# Substitutions in an Antibody Fv Against a TPR Repeat-Containing Protein

The target was a TPR repeat-containing protein from Fontibacillus, possibly a single domain of it.

Target sequence: MTREELIAQLDAWHEEDEFQQIVDEINLIPTSFIDDELAVHLGRALNNLGRYKEALKWFLKIDEEGRNNPLWHFRVGYAYYYLDQNEEAAQEFEIAHQMDPEDEDTLTFLEWSRNEAAAQPEDN

Starting Fv, with VH (HC) and VL (LC) each numbered sequentially: VH: EVQLQQSGAELVRPGALVKLSCKASGFNSLVMVIHWVKQRPEQGLELIGWIFPLFGIIIYDPKFQDKASITADTSSNTAYLQLSSLTSEDTAVYYCARTRNSALDYWGQGTTLTVSS VL: DIKMTQSPSSMSASLGESVTITCKASRDVGDELSWYQQKPWKSPKTLIYYIDELADGVPSRFSGSGSGQDYSLTISSLESDDTATYYCLQALSEPYTFGSGTKLELK

All structures and binding outcomes described here were computed, not measured.

## 1. HC Phe55 and Arg98, LC Tyr96

The first variant carried leucine in place of HC Phe55 (CDR-H2), leucine in place of HC Arg98 (CDR-H3) and phenylalanine in place of LC Tyr96 (CDR-L3). Predicted binding was essentially unchanged, and the starting design remained the reference. Phe55 had packed against target Arg3 and Leu38, whereas Leu55 kept only Arg3, probably because it is smaller. Leu98 lost the packing of Arg98 on target Leu28. In partial exchange, LC Phe96 packed on target Pro30, which Tyr96 had only grazed, and HC Ile59 gained contact with target Phe33.

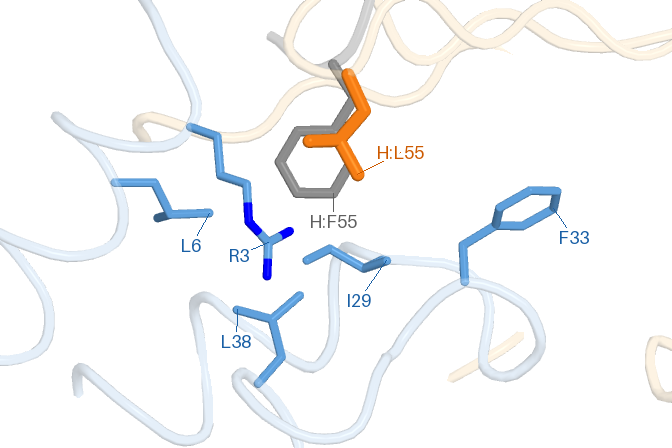
HC Phe55 to leucine, with target Arg3, Leu6, Ile29, Phe33 and Leu38; the old side chain is gray, the new one orange and the target residues blue. Dashes in these pictures mark polar contacts in a single prediction; the text counts only contacts that most of the models share.

## 2. HC Arg100 and Ser102

Two CDR-H3 substitutions were combined: tyrosine in place of HC Arg100 and asparagine in place of HC Ser102. Predicted binding was improved, and this variant became the reference. Arg100 had formed a salt bridge with target Asp24 and packed on Leu28. Tyr100 exchanged the salt bridge for a hydrogen bond to Asp24 and packed on Asp24, Asn27 and Leu28; its aromatic ring plausibly suited this mixed surface. Asn102 kept the hydrogen bonds of Ser102 to target Thr31, including one to its backbone, and added packing there. The two contributions were not separated.

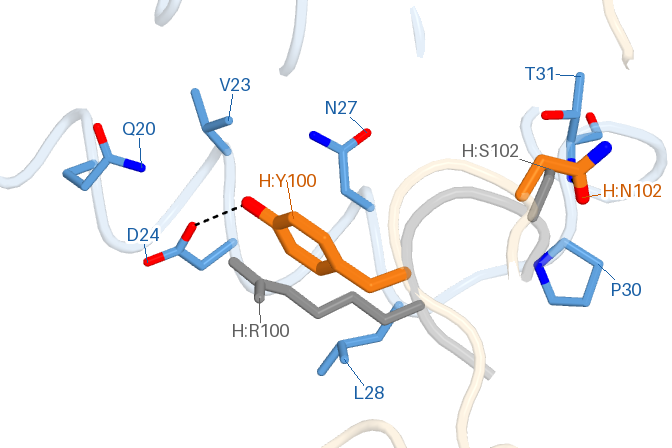
HC Arg100 to tyrosine and Ser102 to asparagine, with target Gln20, Val23, Asp24, Asn27, Leu28, Pro30 and Thr31.

## 3. HC Phe27 and Asn101, LC Asp31

This variant placed leucine at HC Phe27 (CDR-H1), methionine at HC Asn101 (CDR-H3) and lysine at LC Asp31 (CDR-L1). The predicted effect was close to neutral, and the reference was retained. Several contacts were nonetheless lost. Leu27 no longer packed on target Leu28, and Met101 kept the backbone-to-backbone hydrogen bond with target Asn27 but replaced a second hydrogen bond with packing. Lys31 lost the salt bridge of Asp31 with target Lys57, as expected for two like charges. HC Ser29 also lost its hydrogen bond to target Glu25. Why these losses cost so little is not clear from the contacts.

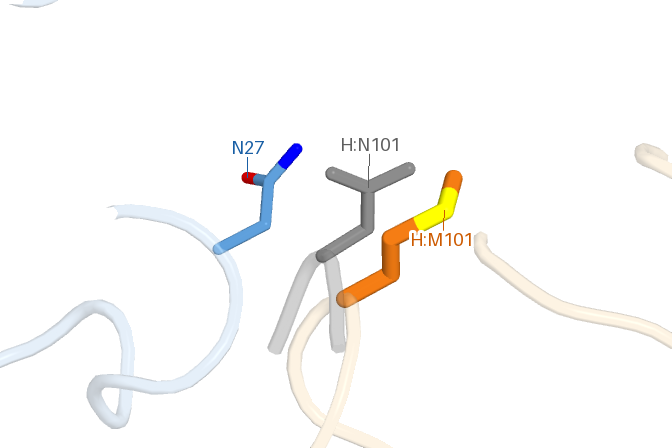
HC Asn101 to methionine, with target Asn27.

## 4. HC Val33 and LC Asp31

Isoleucine in place of HC Val33 (CDR-H1) was paired with tryptophan in place of LC Asp31. This combination was predicted to destabilize the complex, so the reference stood. Ile33 packed on target Ile29 as well as Pro30, the only residue Val33 had reached. Trp31 packed on target Lys57 but gave up the salt bridge. HC Thr99, meanwhile, lost its packing on target Leu28 and Pro30 and gained a hydrogen bond to the backbone of Leu28. The larger side chain at position 33 may have disturbed this neighboring contact, although the trial did not isolate it.

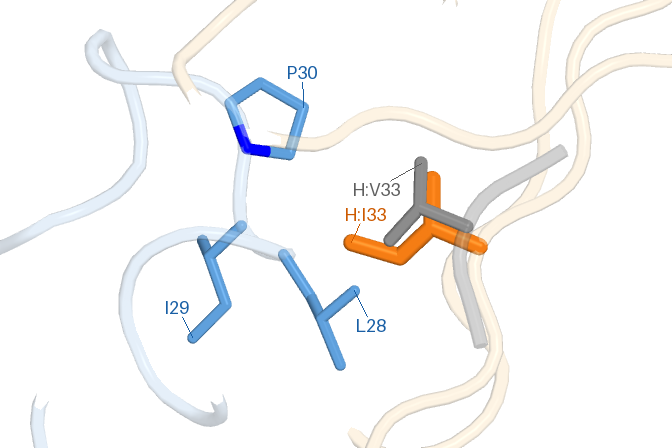
HC Val33 to isoleucine, with target Leu28, Ile29 and Pro30.

## 5. HC Phe52 and Leu54

Within CDR-H2, asparagine replaced HC Phe52 and isoleucine replaced HC Leu54. Predicted binding was strongly reduced, and neither substitution was carried forward. Phe52 had packed on target Ile29, which Asn52 barely reached; a small polar side chain is probably a poor substitute for an aromatic one against this nonpolar residue. Leu54 had packed on target Met1, Thr2 and Leu6, and Ile54 kept only Met1. The hydrogen bond from HC Ser29 to target Glu25 was lost as well. The pair was tested together, so the loss cannot be divided between them.

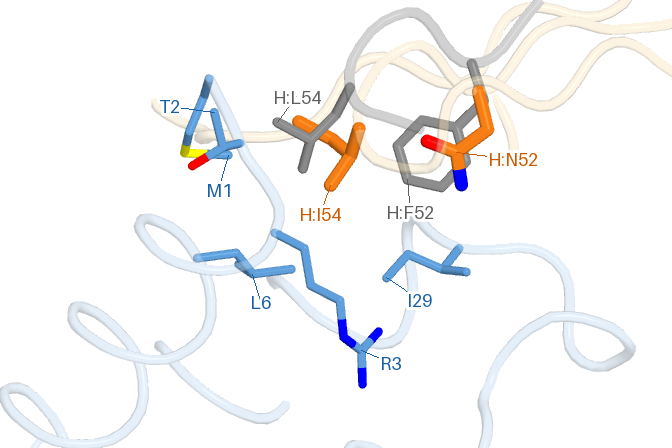
HC Phe52 to asparagine and Leu54 to isoleucine, with target Met1, Thr2, Arg3, Leu6 and Ile29.

## 6. HC Leu30 and Thr99, LC Glu32

The substitutions here were isoleucine for HC Leu30 (CDR-H1), leucine for HC Thr99 (CDR-H3) and aspartate for LC Glu32 (CDR-L1). Predicted binding was about the same, leaving the reference in place. Ile30 reproduced every contact of Leu30: packing on target Met1, Leu6 and Gln9, and a hydrogen bond from its own backbone to Glu25. Leu99 packed on target Pro30 but no longer on Leu28. Asp32 lost the hydrogen bond and packing of Glu32 on target Thr31, presumably because its side chain is shorter.

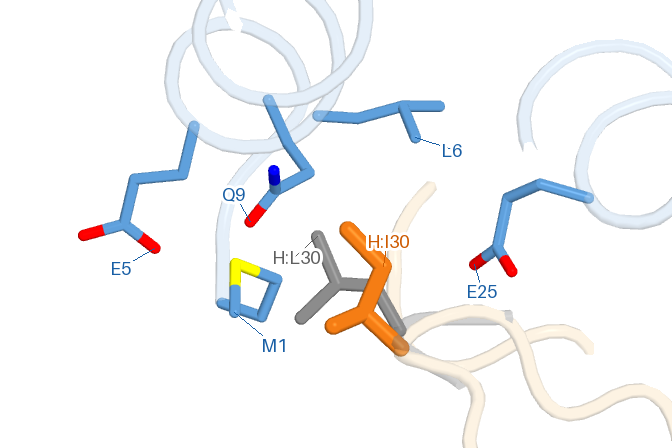
HC Leu30 to isoleucine, with target Met1, Glu5, Leu6, Gln9 and Glu25.

## 7. HC Thr99, LC Glu32 and Ile51

Valine was placed at HC Thr99, aspartate at LC Glu32 and alanine at LC Ile51 (CDR-L2). The variant was predicted to stabilize the complex and became the new reference. Val99 packed on target Leu28 but gave up Pro30; being nonpolar and close to threonine in size, it may suit Leu28 well. Asp32 again only grazed target Thr31, and position 51 had no steady target contact before or after. Asp32 had also been present in the preceding, neutral variant, but the source of the gain was not isolated.

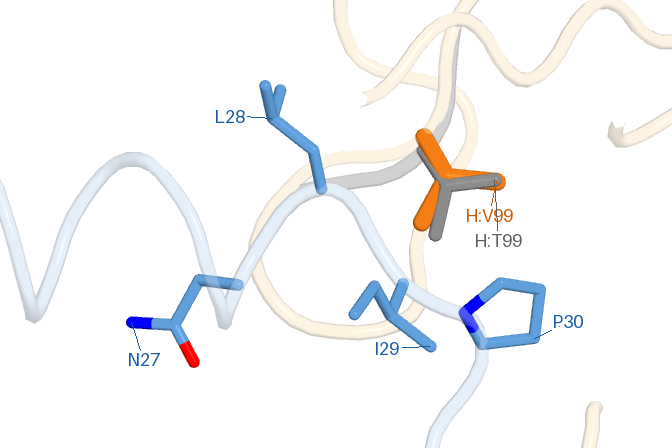
HC Thr99 to valine, with target Asn27, Leu28, Ile29 and Pro30.

## 8. HC Leu30 and Leu54, LC Glu94

This variant combined isoleucine at HC Leu30, isoleucine at HC Leu54 and lysine at LC Glu94 (CDR-L3). Predicted binding was weaker, and the reference did not change. Ile30 gained target Met1 but lost Gln9, while its backbone hydrogen bond to Glu25 survived. Ile54 moved from target Thr2 and Leu6 to Met1, perhaps because its branched shape fits differently from that of leucine. Lys94 grazed target Phe33, much as Glu94 had grazed Ser32 and Phe33.

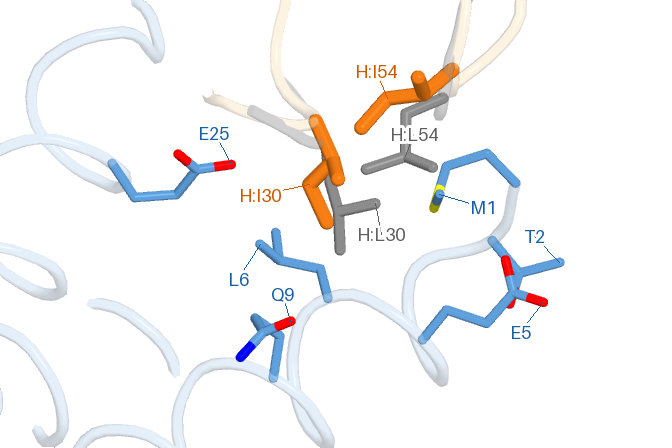
HC Leu30 and Leu54, both to isoleucine, with target Met1, Thr2, Glu5, Leu6, Gln9 and Glu25.

## 9. HC Leu30 and LC Glu94

Isoleucine at HC Leu30 and lysine at LC Glu94 were then tested with Leu54 intact. The predicted effect was again negative, and the reference was kept. Ile54 was therefore not needed for a loss. Ile30 showed the same exchange of target Gln9 for Met1, and Lys94 now packed on target Phe33. As packing was gained at position 94, the contacts do not explain the weaker prediction.

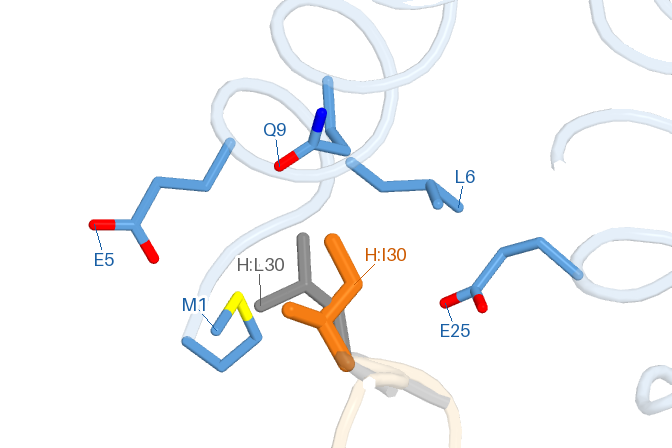
HC Leu30 to isoleucine, with target Met1, Glu5, Leu6, Gln9 and Glu25.

## 10. HC Val33 and Gly56, LC Glu94

Leucine replaced HC Val33, aspartate replaced HC Gly56 (CDR-H2) and lysine replaced LC Glu94. The complex was predicted to be greatly destabilized, and the reference was unaltered. Leu33 still packed on target Pro30, and position 56 had no steady target contact in either form. The surroundings changed more: HC Trp50 lost target Pro30, Leu54 lost Leu6 and Phe55 lost Arg3, while Phe52 gained Phe33. The extra bulk of Leu33 may have displaced these neighbors.

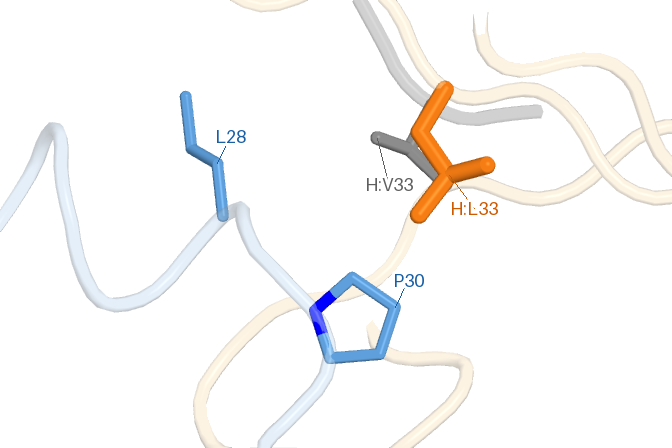
HC Val33 to leucine, with target Leu28 and Pro30.

## 11. HC Leu54 and Phe55, LC Glu94

Isoleucine was introduced at both HC Leu54 and HC Phe55, together with lysine at LC Glu94. Predicted binding was much weaker, and the variant was set aside. Ile54 exchanged target Thr2 and Leu6 for Met1 and Arg3, and Ile55 exchanged Arg3 for Phe33. Lys94 and HC Phe52 also packed on Phe33. Contacts were thus rearranged rather than simply lost, and they do not account for the size of the drop.

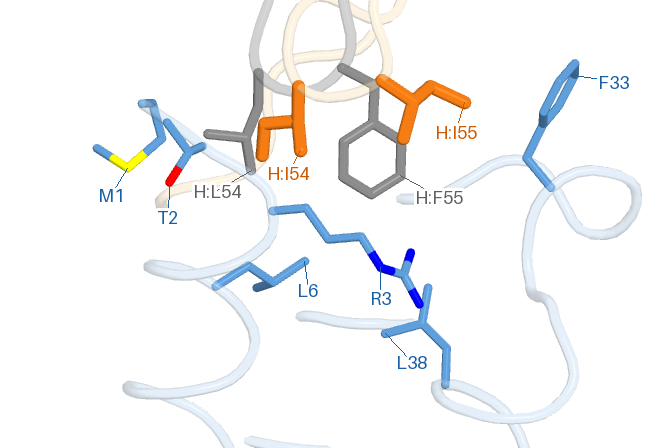
HC Leu54 and Phe55, both to isoleucine, with target Met1, Thr2, Arg3, Leu6, Phe33 and Leu38.

## 12. HC Val33 and LC Glu94

Leucine at HC Val33 and lysine at LC Glu94 were retested with Gly56 retained. A large reduction in predicted binding resulted, and the reference remained in place. Asp56 was therefore not required for a loss of this size. Leu33 kept target Pro30, but Trp50 again lost Pro30 and Phe55 again lost Arg3, despite new packing of HC Phe27 on Leu28 and Phe52 on Phe33. Lysine at position 94 with Ile30 had given a smaller loss, which suggests that Leu33, probably through its size, carried a cost of its own.

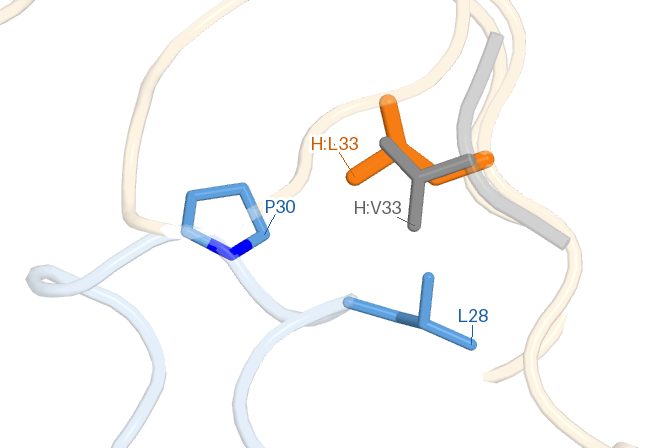
HC Val33 to leucine, with target Leu28 and Pro30.

## 13. HC Leu54, LC Asp31 and Glu94

The variant carried histidine at HC Leu54, glutamate at LC Asp31 and serine at LC Glu94. It was predicted to bind far more weakly, so the reference was unchanged. His54 packed on target Met1 instead of Thr2 and Leu6; its greater polarity is probably a poor match for Leu6. Glu31 retained the negative charge but not the salt bridge with target Lys57, and Ser94 merely grazed Phe33. The three effects were not separated.

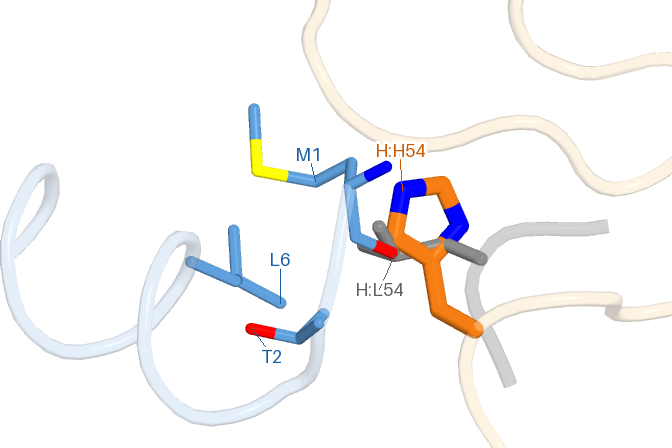
HC Leu54 to histidine, with target Met1, Thr2 and Leu6.

## 14. HC Leu30 and Phe55

Isoleucine was placed at both HC Leu30 and HC Phe55. Predicted binding was practically unchanged, and the reference was retained. Ile30 again exchanged target Gln9 for Met1 and kept its backbone hydrogen bond to Glu25, while Ile55 moved from Arg3 to Phe33. Ile30 had made the same contacts in the weaker variant with Lys94, so the lysine, rather than Ile30, was the likelier source of that earlier loss.

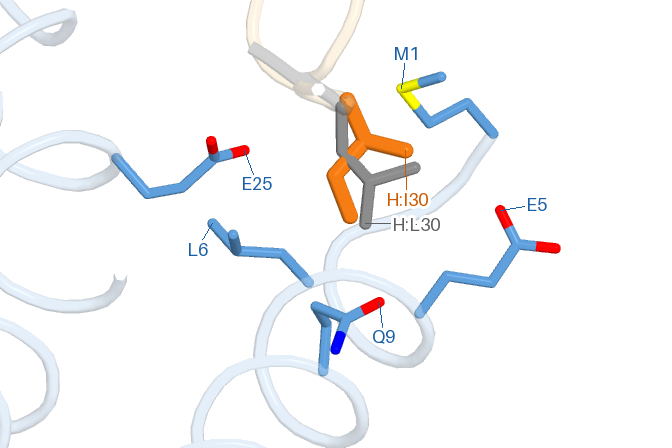
HC Leu30 to isoleucine, with target Met1, Glu5, Leu6, Gln9 and Glu25.

## 15. HC Ser29 and Phe55

Alanine replaced HC Ser29 (CDR-H1) and methionine replaced HC Phe55. The predicted effect was again near zero, and the reference stood. Ala29 could not maintain the side-chain hydrogen bond to target Glu25, and Met55 barely reached Arg3. The backbones of HC Leu30 and Val31 also hydrogen-bonded to Glu25, which may have made the serine contact dispensable.

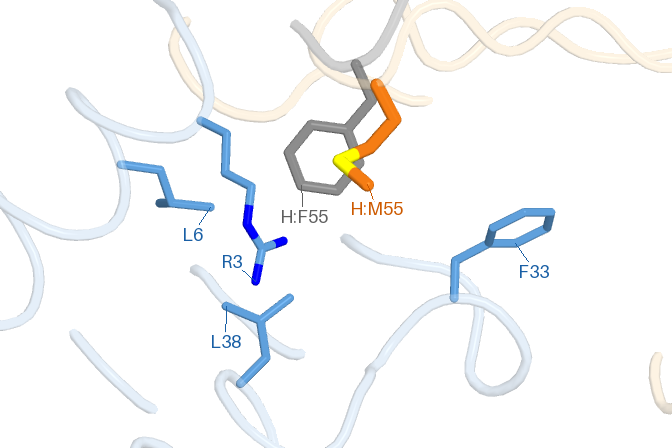
HC Phe55 to methionine, with target Arg3, Leu6, Phe33 and Leu38.

## 16. HC Val99 and LC Tyr50

Methionine in place of HC Val99 was combined with tryptophan in place of LC Tyr50 (CDR-L2). Predicted binding was reduced, and neither substitution was kept. Met99 packed on target Pro30 rather than Leu28, perhaps owing to its greater length. Trp50 packed firmly on target Trp58, where Tyr50 had only grazed Thr31, Lys57 and Trp58. This added aromatic contact did not rescue the pair.

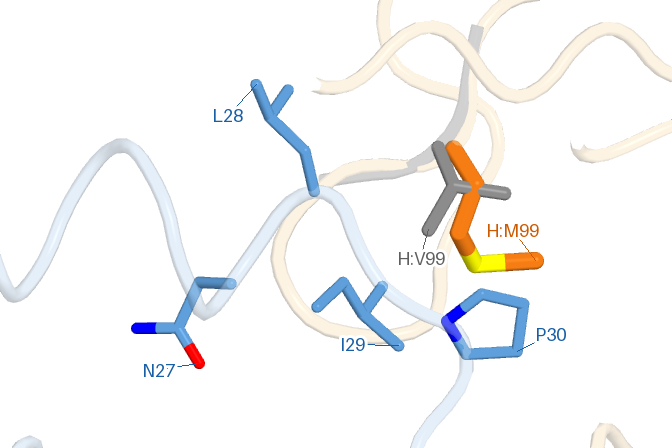
HC Val99 to methionine, with target Asn27, Leu28, Ile29 and Pro30.

## 17. HC Met32, Phe55 and Ile57

Phenylalanine was placed at HC Met32 (CDR-H1), isoleucine at HC Phe55 and valine at HC Ile57 (CDR-H2). Predicted binding was about equal to that of the reference, which was not replaced. Position 32 had no steady target contact in either form. Ile55 again moved from target Arg3 to Phe33, and Val57 still packed on Phe33, consistent with its being slightly smaller but equally nonpolar.

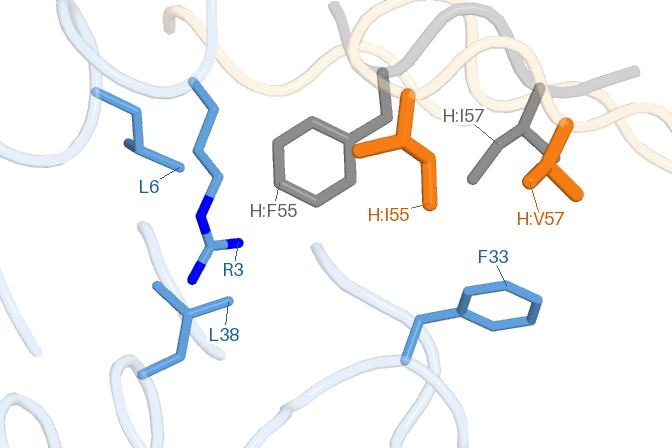
HC Phe55 to isoleucine and Ile57 to valine, with target Arg3, Leu6, Phe33 and Leu38.

## The final design

The best design overall was the variant from section 7. Relative to the start, it carried Val99, Tyr100 and Asn102 in HC, and Asp32 and Ala51 in LC. Its binding was predicted to be stronger than that of the starting design, with moderate confidence in the modelled interface.

Final sequence: VH: EVQLQQSGAELVRPGALVKLSCKASGFNSLVMVIHWVKQRPEQGLELIGWIFPLFGIIIYDPKFQDKASITADTSSNTAYLQLSSLTSEDTAVYYCARVYNNALDYWGQGTTLTVSS VL: DIKMTQSPSSMSASLGESVTITCKASRDVGDDLSWYQQKPWKSPKTLIYYADELADGVPSRFSGSGSGQDYSLTISSLESDDTATYYCLQALSEPYTFGSGTKLELK

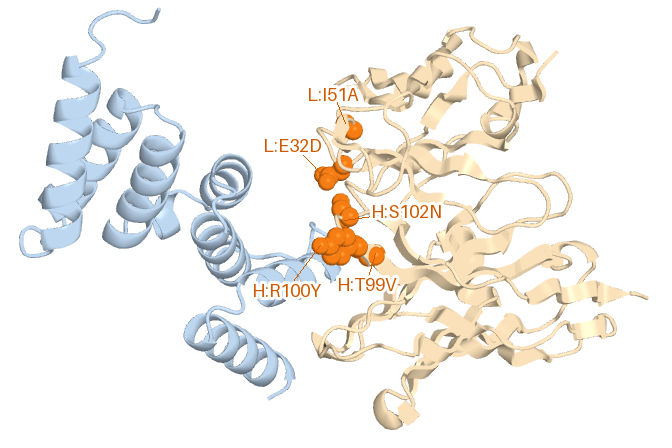
The whole final complex, with the target pale blue, the binder pale orange and the side chains that differ from the start shown as orange spheres.

## What this target wants from a binder

The predictions favored an interface carried mainly by HC. In CDR-H3, they favored tyrosine at position 100, near target Asp24 and Asn27, and asparagine at 102, hydrogen-bonded to Thr31, although these were tested only as a pair. At position 99, valine against Leu28 appeared in the improved design; leucine was tolerated in company, and methionine appeared only in a weaker variant.

In CDR-H1, a compact valine at position 33 was favored against Pro30, since every variant with isoleucine or leucine there was weaker. Position 30 accepted leucine or isoleucine. In CDR-H2, leucine at 54 was the safest choice near Thr2 and Leu6: all variants with isoleucine or histidine lost predicted binding, though always alongside other changes. An aromatic residue at 52 is advisable against Ile29, on the evidence of one combined variant. Position 55 was permissive, with leucine, isoleucine and methionine all tolerated in at least one variant.

LC offered fewer clear lessons. Lysine at position 94 is best avoided, as it recurred only in weakened variants. The salt bridge from Asp31 to target Lys57 was not clearly essential: lysine there was neutral in combination, whereas the variants with tryptophan and glutamate were weaker but carried other changes. More broadly, added contacts did not reliably bring stronger predicted binding, and compact, nonpolar side chains near Leu28 and Pro30 were a better guide than bulk.